The target is the inhibitor of g-type lysozyme from Avibacterium: MKRLMLPLLGLGALFTLAGCAESSSKTENVPQVVIENQGFIQHYKGKIVGYDFKSYHFKANAGQVVTLTLKTTGDAEAFLFDREGYIYGEPYVLPLSGDHEVRVAQPRNSARKGKSASYELEIKVE

The starting binder was a nanobody: EVQLVESGGGVVQPGGSLRLSCAASGSVSNVIAMAWYRQAPGKQRELVALINSEGGIYSADSVKGRFTISRVNAKDTVYLQMNSLRPEDTALYYCYMLGLRDGLFSEYWGQGTLVTVSS

Predicted starting complex, target first:
Amino acid sequence: MKRLMLPLLGLGALFTLAGCAESSSKTENVPQVVIENQGFIQHYKGKIVGYDFKSYHFKANAGQVVTLTLKTTGDAEAFLFDREGYIYGEPYVLPLSGDHEVRVAQPRNSARKGKSASYELEIKVE
Amino acid sequence: EVQLVESGGGVVQPGGSLRLSCAASGSVSNVIAMAWYRQAPGKQRELVALINSEGGIYSADSVKGRFTISRVNAKDTVYLQMNSLRPEDTALYYCYMLGLRDGLFSEYWGQGTLVTVSS
């Protein structure tokens, strides 16, 4: 397991998979997909209630940089689904090529109360 | 084992320039992307600039027009030309590489080089 960790403690730097031995290894395949893009911005509007969530898919290559911006009337949050080390508002270097998923959902406390949230989502890929 | 070694940091006055370099050593099959991150005291690390193997370039809004990333493919070396430096650019600058090894993507980090912008 070959991850050189930063000396400062940025374990949230992107994702894990270091060190070791236990190669609970990256099961990531070499991508065969060449996606022709030079970056793009996608905009969405939506509304969620309770435990509902919305999914937005985009295609992009490993080494491209994703930034999510969410404006909301409530407690909605946007994130890259199944991407270790993602931190909202920070640019994220994609570790894989292919399909990527953004989800918009509410925190469990808001969802349990049945709250609703309207939002505008921007997905920027560079 | 791949190691990233940064150099070029130092102390400079506001408005000055520095060039950082990062060289990869060891066996590197395919370099997918190389980047510079920085971390100022008491702040979270941030991506500053990235260049990828498909020709894509990212620069943070805070450095656009002042910093330029470039790469020398023959030596797996990346540079960060930093112009018009400001006190808020003071940070430890880390080299980052996303590589492909044995069919798997792997991340590599340097130890960092300090940039101080002060009068």
């Amino acid at each position: 397991m070959k991850r050189l960790m930063l000396p400062l403690l940025g374990l949230g730097a992107l994702f894990t998979l270091a060190g070791c031995a236990e190669s609970s290894s990256k099961t990531e395949n070499v991508p065969q997909v060449v996606i022709e893009n030079q970056g793009f911005i996608q905009h969405y509007k939506g509304k969620i209630v309770g435990y509902d969530f919305k999914s937005y898919h985009f295609k992009a290559n490993a080494g491209q940089v994703v930034t999510l911006t969410l404006k909301t009337t409530g407690d909605a949050e946007a994130f890259l689904f199944d991407r270790e080390g993602y931190i909202y508002g920070e640019p994220y270097v994609l570790p894989l090529s292919g399909d990527h998923e953004v989800r918009v959902a509410q925190p469990r406390n808001s969802a349990r109360k049945g709250k609703s949230a309207s939002y505008e989502l921007e997905i920027k890929v560079e | 084992e791949v190691q990233l070694v940064e150099s070029g940091g130092g102390v400079v006055q506001p408005g000055g320039s520095l060039r950082l370099s990062c060289a990869a050593s060891g066996s590197v099959s395919n370099v997918i992307a190389m980047a510079w991150y920085r971390q100022a005291p008491g702040k979270q690390r941030e991506l500053v600039a990235l260049i990828n193997s498909e020709g894509g370039i990212y620069s943070a809004d805070s450095v656009k027009g002042r910093f330029t990333i470039s790469r020398v493919n023959a030596k797996d070396t990346v540079y960060l030309q930093m112009n018009s430096l400001r006190p808020e650019d003071t940070a430890l600058y880390y080299c980052y590489m996303l590589g492909l090894r044995d069919g798997l993507f792997s991340e590599y980090w340097g130890q960092g080089t300090l940039v101080t912008v002060s009068s």

Residues are numbered sequentially along each chain, not by an antibody scheme. Every structure and binding outcome here came from computation, not measurement.

The site spanned the target's strands and loops around Ala62 to Val65 and Pro91 to Leu96. The binder's framework Leu47 rested on Val65 and Pro91. In CDR2, Leu50 lay against Val65 and Val93, and Tyr58 against Val65, Pro91 and Glu126, while Asn52 hydrogen-bonded to the backbone of Gly63 and Glu54 to Asn61. CDR1's Ile32 met Ala62. In CDR3, Phe105 covered Ala62, Pro95 and Leu96, and Glu107 formed a salt bridge with Arg3. Each variant was compared with its parent, the best design up to that point.

Per the model, the binder mutations Asn52Asp and Arg101Leu probably lowered affinity sharply. The variant could not be placed reliably on the target. Asn52 had bonded to the target's Gly63 backbone, while CDR3's Arg101 had no stable partner. Aspartate lacks asparagine's amide hydrogen-bond donor and adds a charge, which may have spoiled that bond, though neither mutation was tested alone.

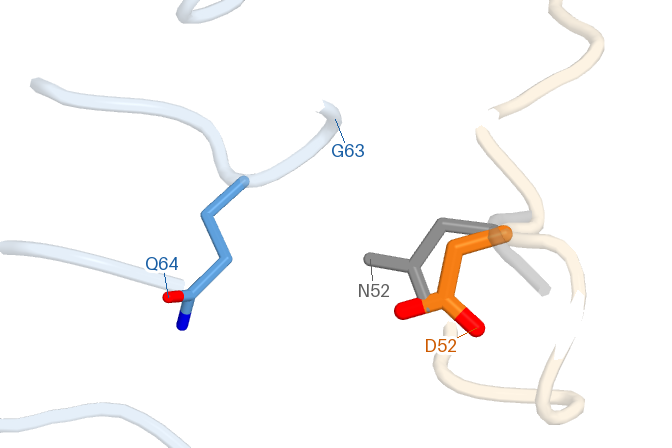
Asn52Asp on the parent's pose near the target's Gly63 and Gln64, with the old side chain gray, the new one orange and target residues blue. These views use one predicted model apiece and draw its polar contacts as dashes; only those that persist from model to model count as bonds in the text.

With Arg101Gln and Tyr108Glu, the binder likely ranked far below the parent. Its placement became uncertain, although of these CDR3 residues only Tyr108 had even grazed the target, at Lys2. The pair made the loop more negative, but the contacts did not explain so large a loss.

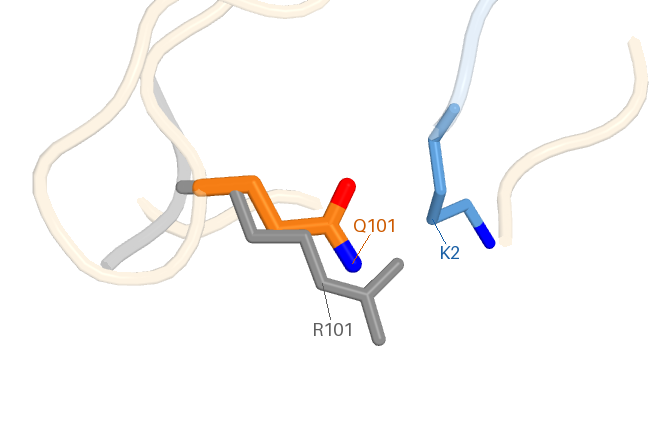
Arg101Gln on the parent's pose, with the target's Lys2.

The sequence containing Leu50Ala, Leu104Met and Phe105Tyr was predicted to bind much more loosely. No dependable complex emerged. Alanine would leave a gap where Leu50 had met the target's Val65 and Val93, and tyrosine would bring a hydroxyl to the nonpolar patch under Phe105. Either could have hurt, whereas Leu104, in CDR3, had no lasting contact to lose.

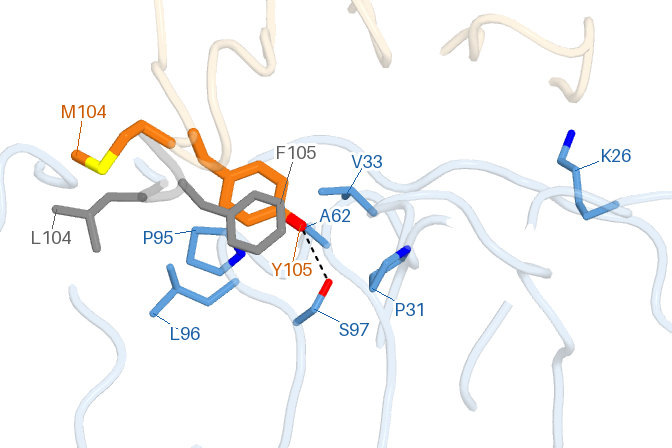
Phe105Tyr and Leu104Met, with target residues including Ala62, Pro95 and Leu96.

It seemed that Leu50Ala, Glu54Ile and Tyr58Asp left predicted affinity far lower. The model could not settle on a binding mode. These CDR2 mutations shortened Leu50, removed the group that bonded to the target's Asn61, and replaced an aromatic ring with an acid near the target's acidic Glu126. Lost cover over Val65 and charge repulsion were both plausible causes.

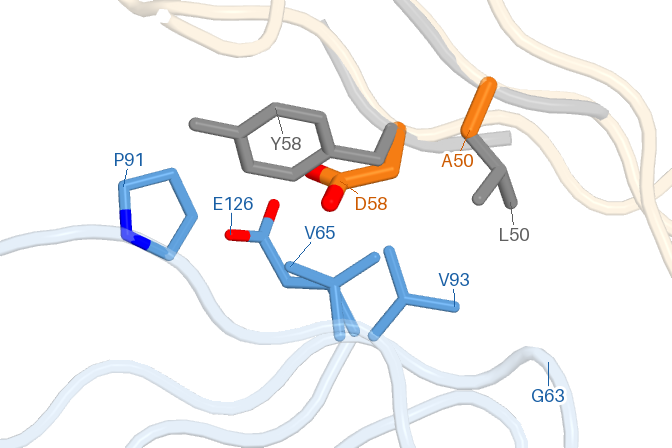
Tyr58Asp and Leu50Ala on the parent's pose, with the target's Val65, Pro91, Val93 and Glu126.

The Tyr96Lys and Ser106Asn variant probably bound far worse, according to the prediction. Its position on the target was unresolved. In the parent's CDR3, Tyr96 had brushed the target's Val93 and Ser106 had made no regular contact. Lysine's charge may have been unwelcome beside valine, or the ring may have supported the binder's own structure.

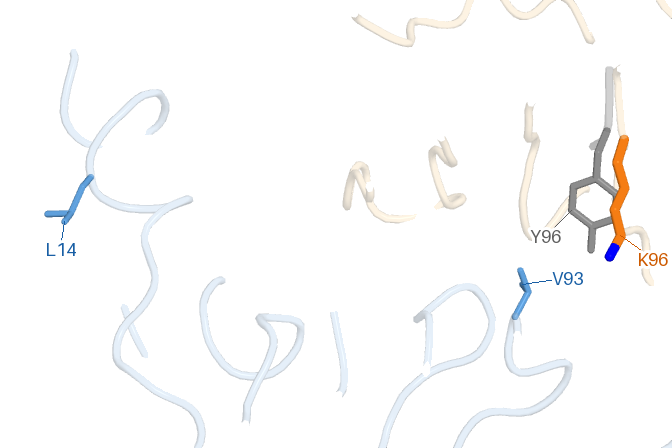
Tyr96Lys, with the target's Leu14 and Val93.

With Tyr58Asn and Tyr96Val installed, the binder was expected to prove markedly inferior. It found no convincing fit. Both mutations traded a broad ring for a shorter side chain. Asparagine could hardly span the target's Val65, Pro91 and Glu126 as Tyr58 had, and valine might have fallen short of Val93.

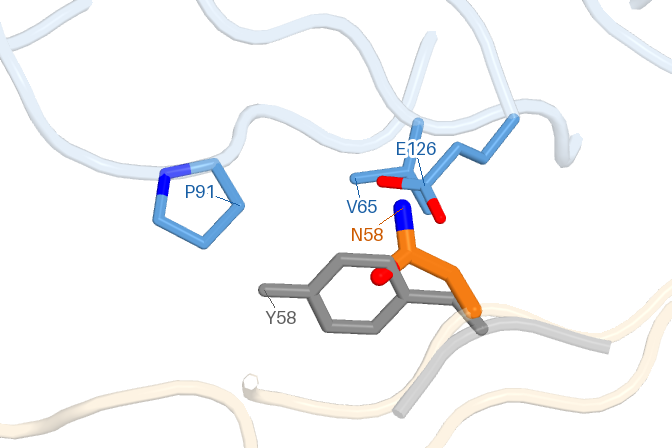
Tyr58Asn on the parent's pose, with the target's Val65, Pro91 and Glu126.

In the model, Tyr96Asp, Leu98Ala and Leu100Tyr probably cut affinity steeply. The docking was again unreliable. Among these CDR3 residues, Tyr96 had lightly touched the target's Val93, Leu98 had skimmed Gly63 and Leu94, and Leu100 had no fixed partner. Stripping nonpolar bulk from positions 96 and 98 may have cost more than such faint contacts suggested.

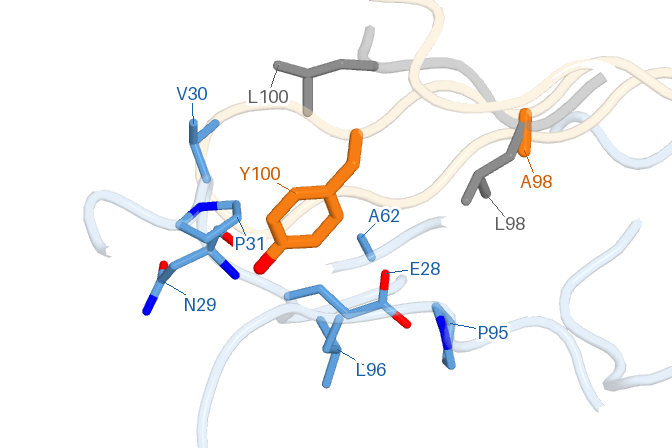
Leu100Tyr and Leu98Ala on the parent's pose, with target residues including Pro31, Ala62, Pro95 and Leu96.

With Leu98Phe and Leu104Gln, the predicted ranking fell far below the parent's. No trustworthy arrangement was found. A rigid ring may have crowded the spot where Leu98 approached the target's Gly63 and Leu94. Since both a smaller and a larger residue had now appeared in losing variants, leucine might have been the size that fitted, though other mutations accompanied both.

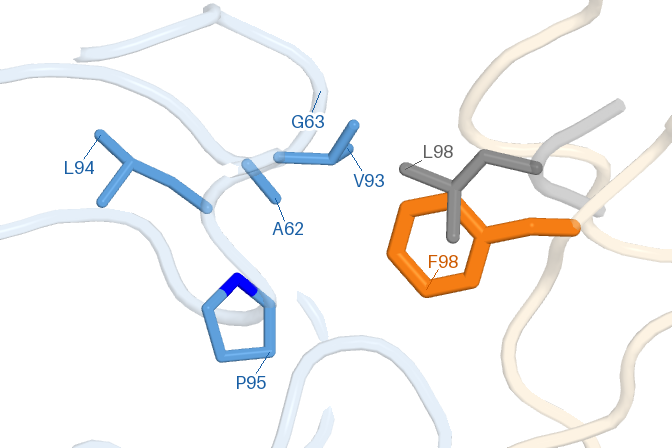
Leu98Phe, with the target's Ala62, Gly63, Val93, Leu94 and Pro95.

The sequence carrying Leu100Phe, Leu104Gly and Ser106Glu bound far more loosely in the prediction. The complex was poorly defined, yet none of the original residues had held a steady target contact. Added bulk, flexibility and charge could have reshaped CDR3 around Phe105, but the contacts offered no explanation.

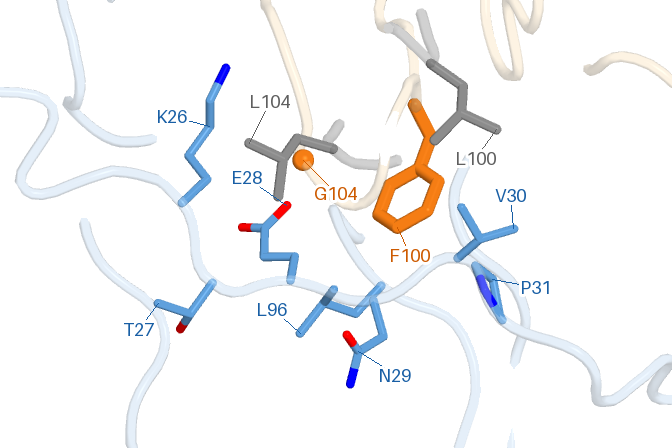
Leu100Phe and Leu104Gly on the parent's pose, with the target's Lys26 through Pro31 and Leu96.

Leu50Tyr with Tyr58Leu appeared to leave computed affinity much lower. The binder had no clear seat on the target. The pair exchanged a ring and a branched chain between positions that both met the target's Val65. Keeping the same composition was not enough, which suggested that each shape mattered in its own place.

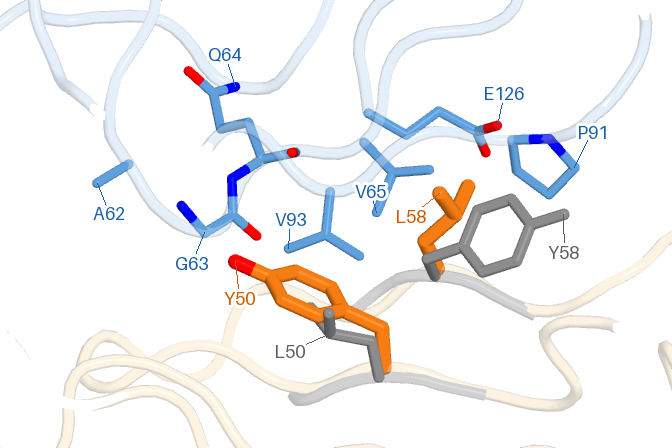
Tyr58Leu and Leu50Tyr on the parent's pose, with target residues including Val65, Pro91, Val93 and Glu126.

The Val31Leu and Leu100Ala variant probably bound better, by the model's estimate. Neither position, in CDR1 and CDR3 respectively, held a steady target contact before or after, but the binder shifted on the target. The benefit may have come indirectly through loop shape, and could not be assigned to either mutation. Both were kept in the new parent.

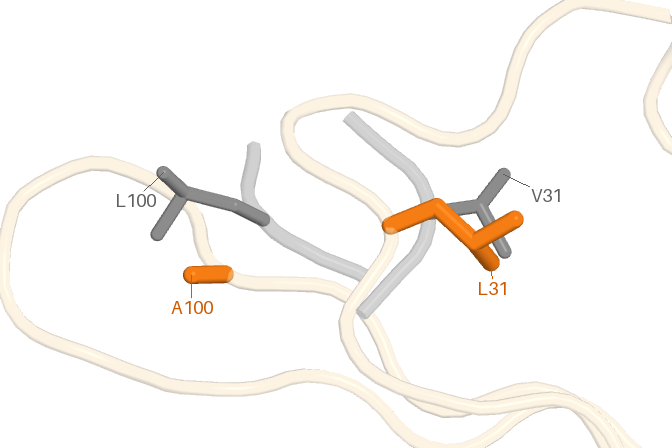
Leu100Ala and Val31Leu, with the earlier binder laid onto the new pose and no target residue near enough to draw.

With Ile57His and Gly103Trp installed, the binder was predicted to be far inferior. Its orientation could not be pinned down. Neither CDR2's Ile57 nor CDR3's Gly103 had engaged the target consistently, so no lost contact accounted for this. Tryptophan may simply have been too bulky for that part of the loop.

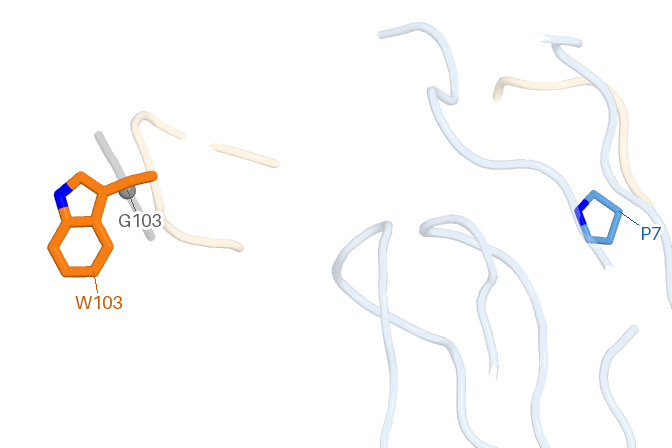
Gly103Trp, with the target's Pro7.

Per the model, Leu50Lys and Ser106Asp probably weakened binding greatly. They yielded no credible complex. Ser106 had no regular partner, but lysine put a charge where Leu50 had nestled against the target's Val65 and Val93. Burying a charge against valines is costly, and it may also have disturbed a close fit.

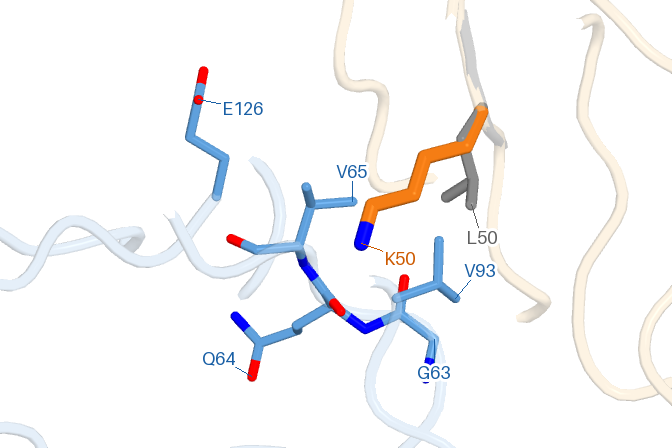
Leu50Lys on the parent's pose, with target residues including Val65, Val93 and Glu126.

With Arg101Ser and Gly103Ser, the binder likely ranked above the parent as a predicted binder. Position 101 still had no steady contact, while Ser103 now grazed the target's Leu96. The binder shifted, and Phe105 regained its packing against Leu96. The small polar residues may have helped CDR3 present that ring. Both were carried forward.

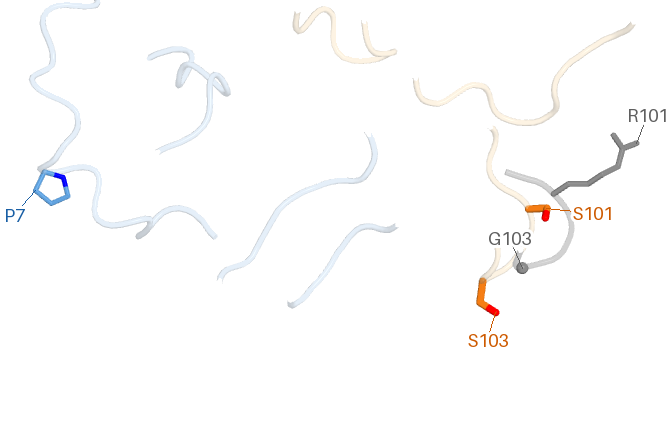
Gly103Ser and Arg101Ser, with the target's Pro7.

The sequence containing Leu50Met, Tyr58Phe and Ser103Asn was modelled as binding much more loosely. This time the contacts could be read. Met50 only brushed the target's Gly63, Val65 and Val93, where leucine had sat firmly on both valines. Phe58 kept tyrosine's partners, Asn103 lay against Met5 instead of skimming Leu96, and the binder's Leu47 picked up Val93. Looser packing at position 50 was a plausible cause, though the missing hydroxyl or Asn103 could have contributed.

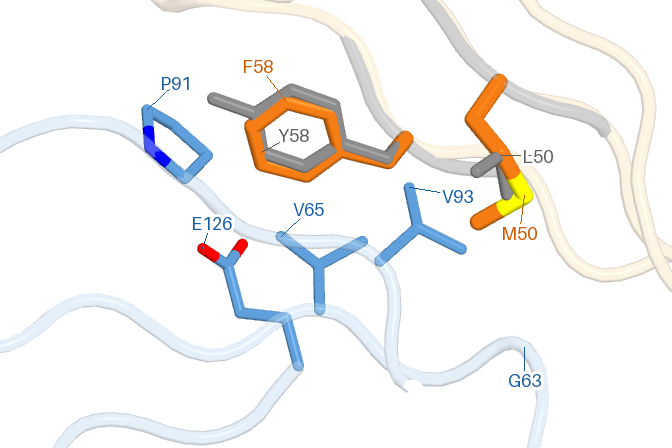
Tyr58Phe and Leu50Met, with the earlier binder laid onto the new pose beside the target's Gly63, Val65, Pro91, Val93 and Glu126.

It seemed that Tyr58Leu and Leu104Pro left expected affinity far lower. The model lost any firm placement. Leucine again removed the flat ring lying over the target's Val65, Pro91 and Glu126. Proline replaced a residue that by now lightly touched Leu96, and may have constrained the backbone just before Phe105.

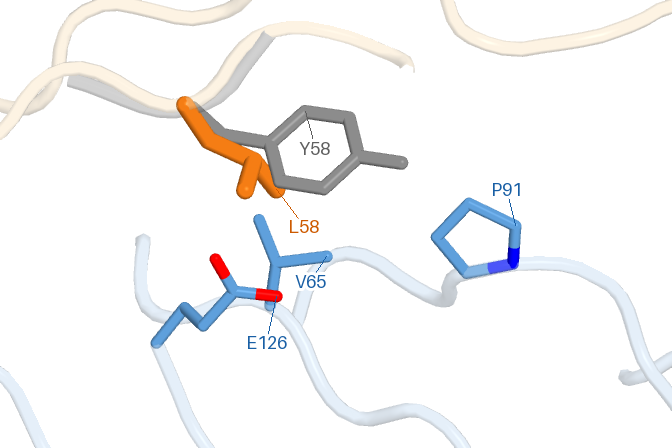
Tyr58Leu on the parent's pose, with the target's Val65, Pro91 and Glu126.

The Ala33Ile and Leu104Phe variant probably bound much worse, the model indicated. How it would sit remained unclear. CDR1's Ala33 had just reached the target's Gly63, and Leu104 had just reached Leu96. Both replacements were larger, and isoleucine in particular may have prevented a close approach to the glycine's backbone.

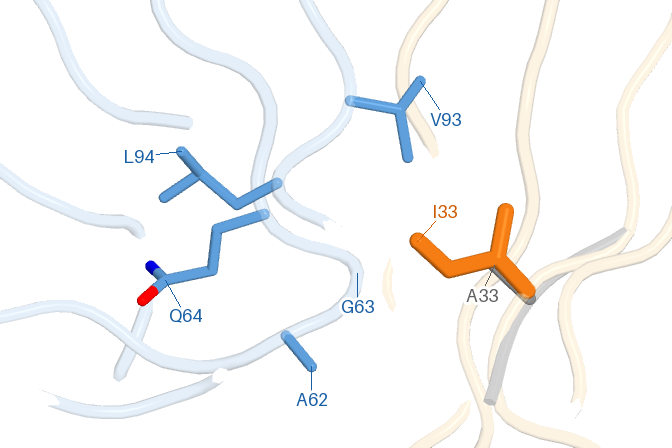
Ala33Ile on the parent's pose, with the target's Ala62, Gly63, Gln64, Val93 and Leu94.

With Ile32Glu, Glu54Gly and Leu104Asp installed, the binder was expected to prove superior. Glu32 still leaned on the target's Ala62, presumably through the nonpolar stem of its side chain. Gly54 gave up what had dwindled to a slight touch on Asn61, and Asp104 grazed Leu96 as leucine had. The binder shifted, and Leu98 gained packing on Ala62. That closer fit may explain the gain, though no single mutation could be credited. All were kept.

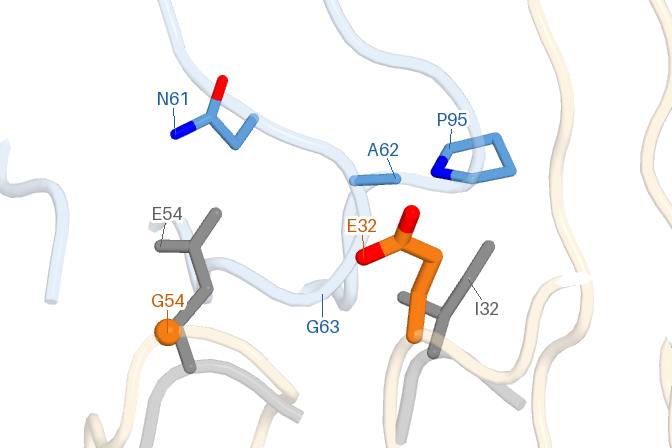
Ile32Glu and Glu54Gly, with the target's Asn61, Ala62, Gly63 and Pro95.

That variant was the best overall, with a confidently modelled interface and far better predicted binding than the start. It carried Val31Leu, Ile32Glu, Glu54Gly, Leu100Ala, Arg101Ser, Gly103Ser and Leu104Asp: EVQLVESGGGVVQPGGSLRLSCAASGSVSNLEAMAWYRQAPGKQRELVALINSGGGIYSADSVKGRFTISRVNAKDTVYLQMNSLRPEDTALYYCYMLGASDSDFSEYWGQGTLVTVSS

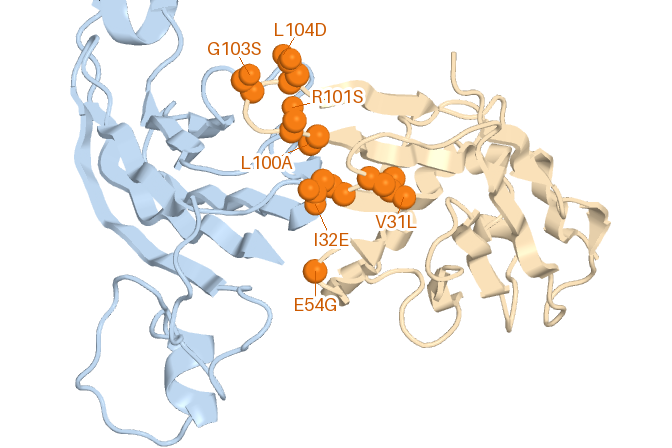
The final complex, with the target pale blue, the binder pale orange and side chains that differ from the start as orange spheres.

For this target, the predictions favored snug, mostly nonpolar cover over two neighboring patches. On one, the binder's Leu47, Leu50 and Tyr58 covered the target's Val65, Pro91 and Val93, with the tyrosine also reaching Glu126. On the other, Leu98 met Ala62 and Pro95, Phe105 met Pro95 and Leu96, and Glu32 leaned on Ala62. Between them, Asn52 offered a neutral amide to the backbone of Gly63.

Every variant that altered Leu50, Asn52, Tyr58, Tyr96, Leu98 or Phe105 did far worse, although mutations always came in groups, so each position's role remains an inference. The predictions favored keeping those leucines, rings and the amide, and avoiding charge against the target's valines or extra bulk near Gly63. The gains came at the margins, with small residues at binder positions 54, 100, 101 and 103, acids at 32 and 104, and leucine at 31. Large aromatics at 100, 103 and 104 appeared only in losing variants, so the model seemed to prefer modest loop residues that let the central side chains settle onto the target.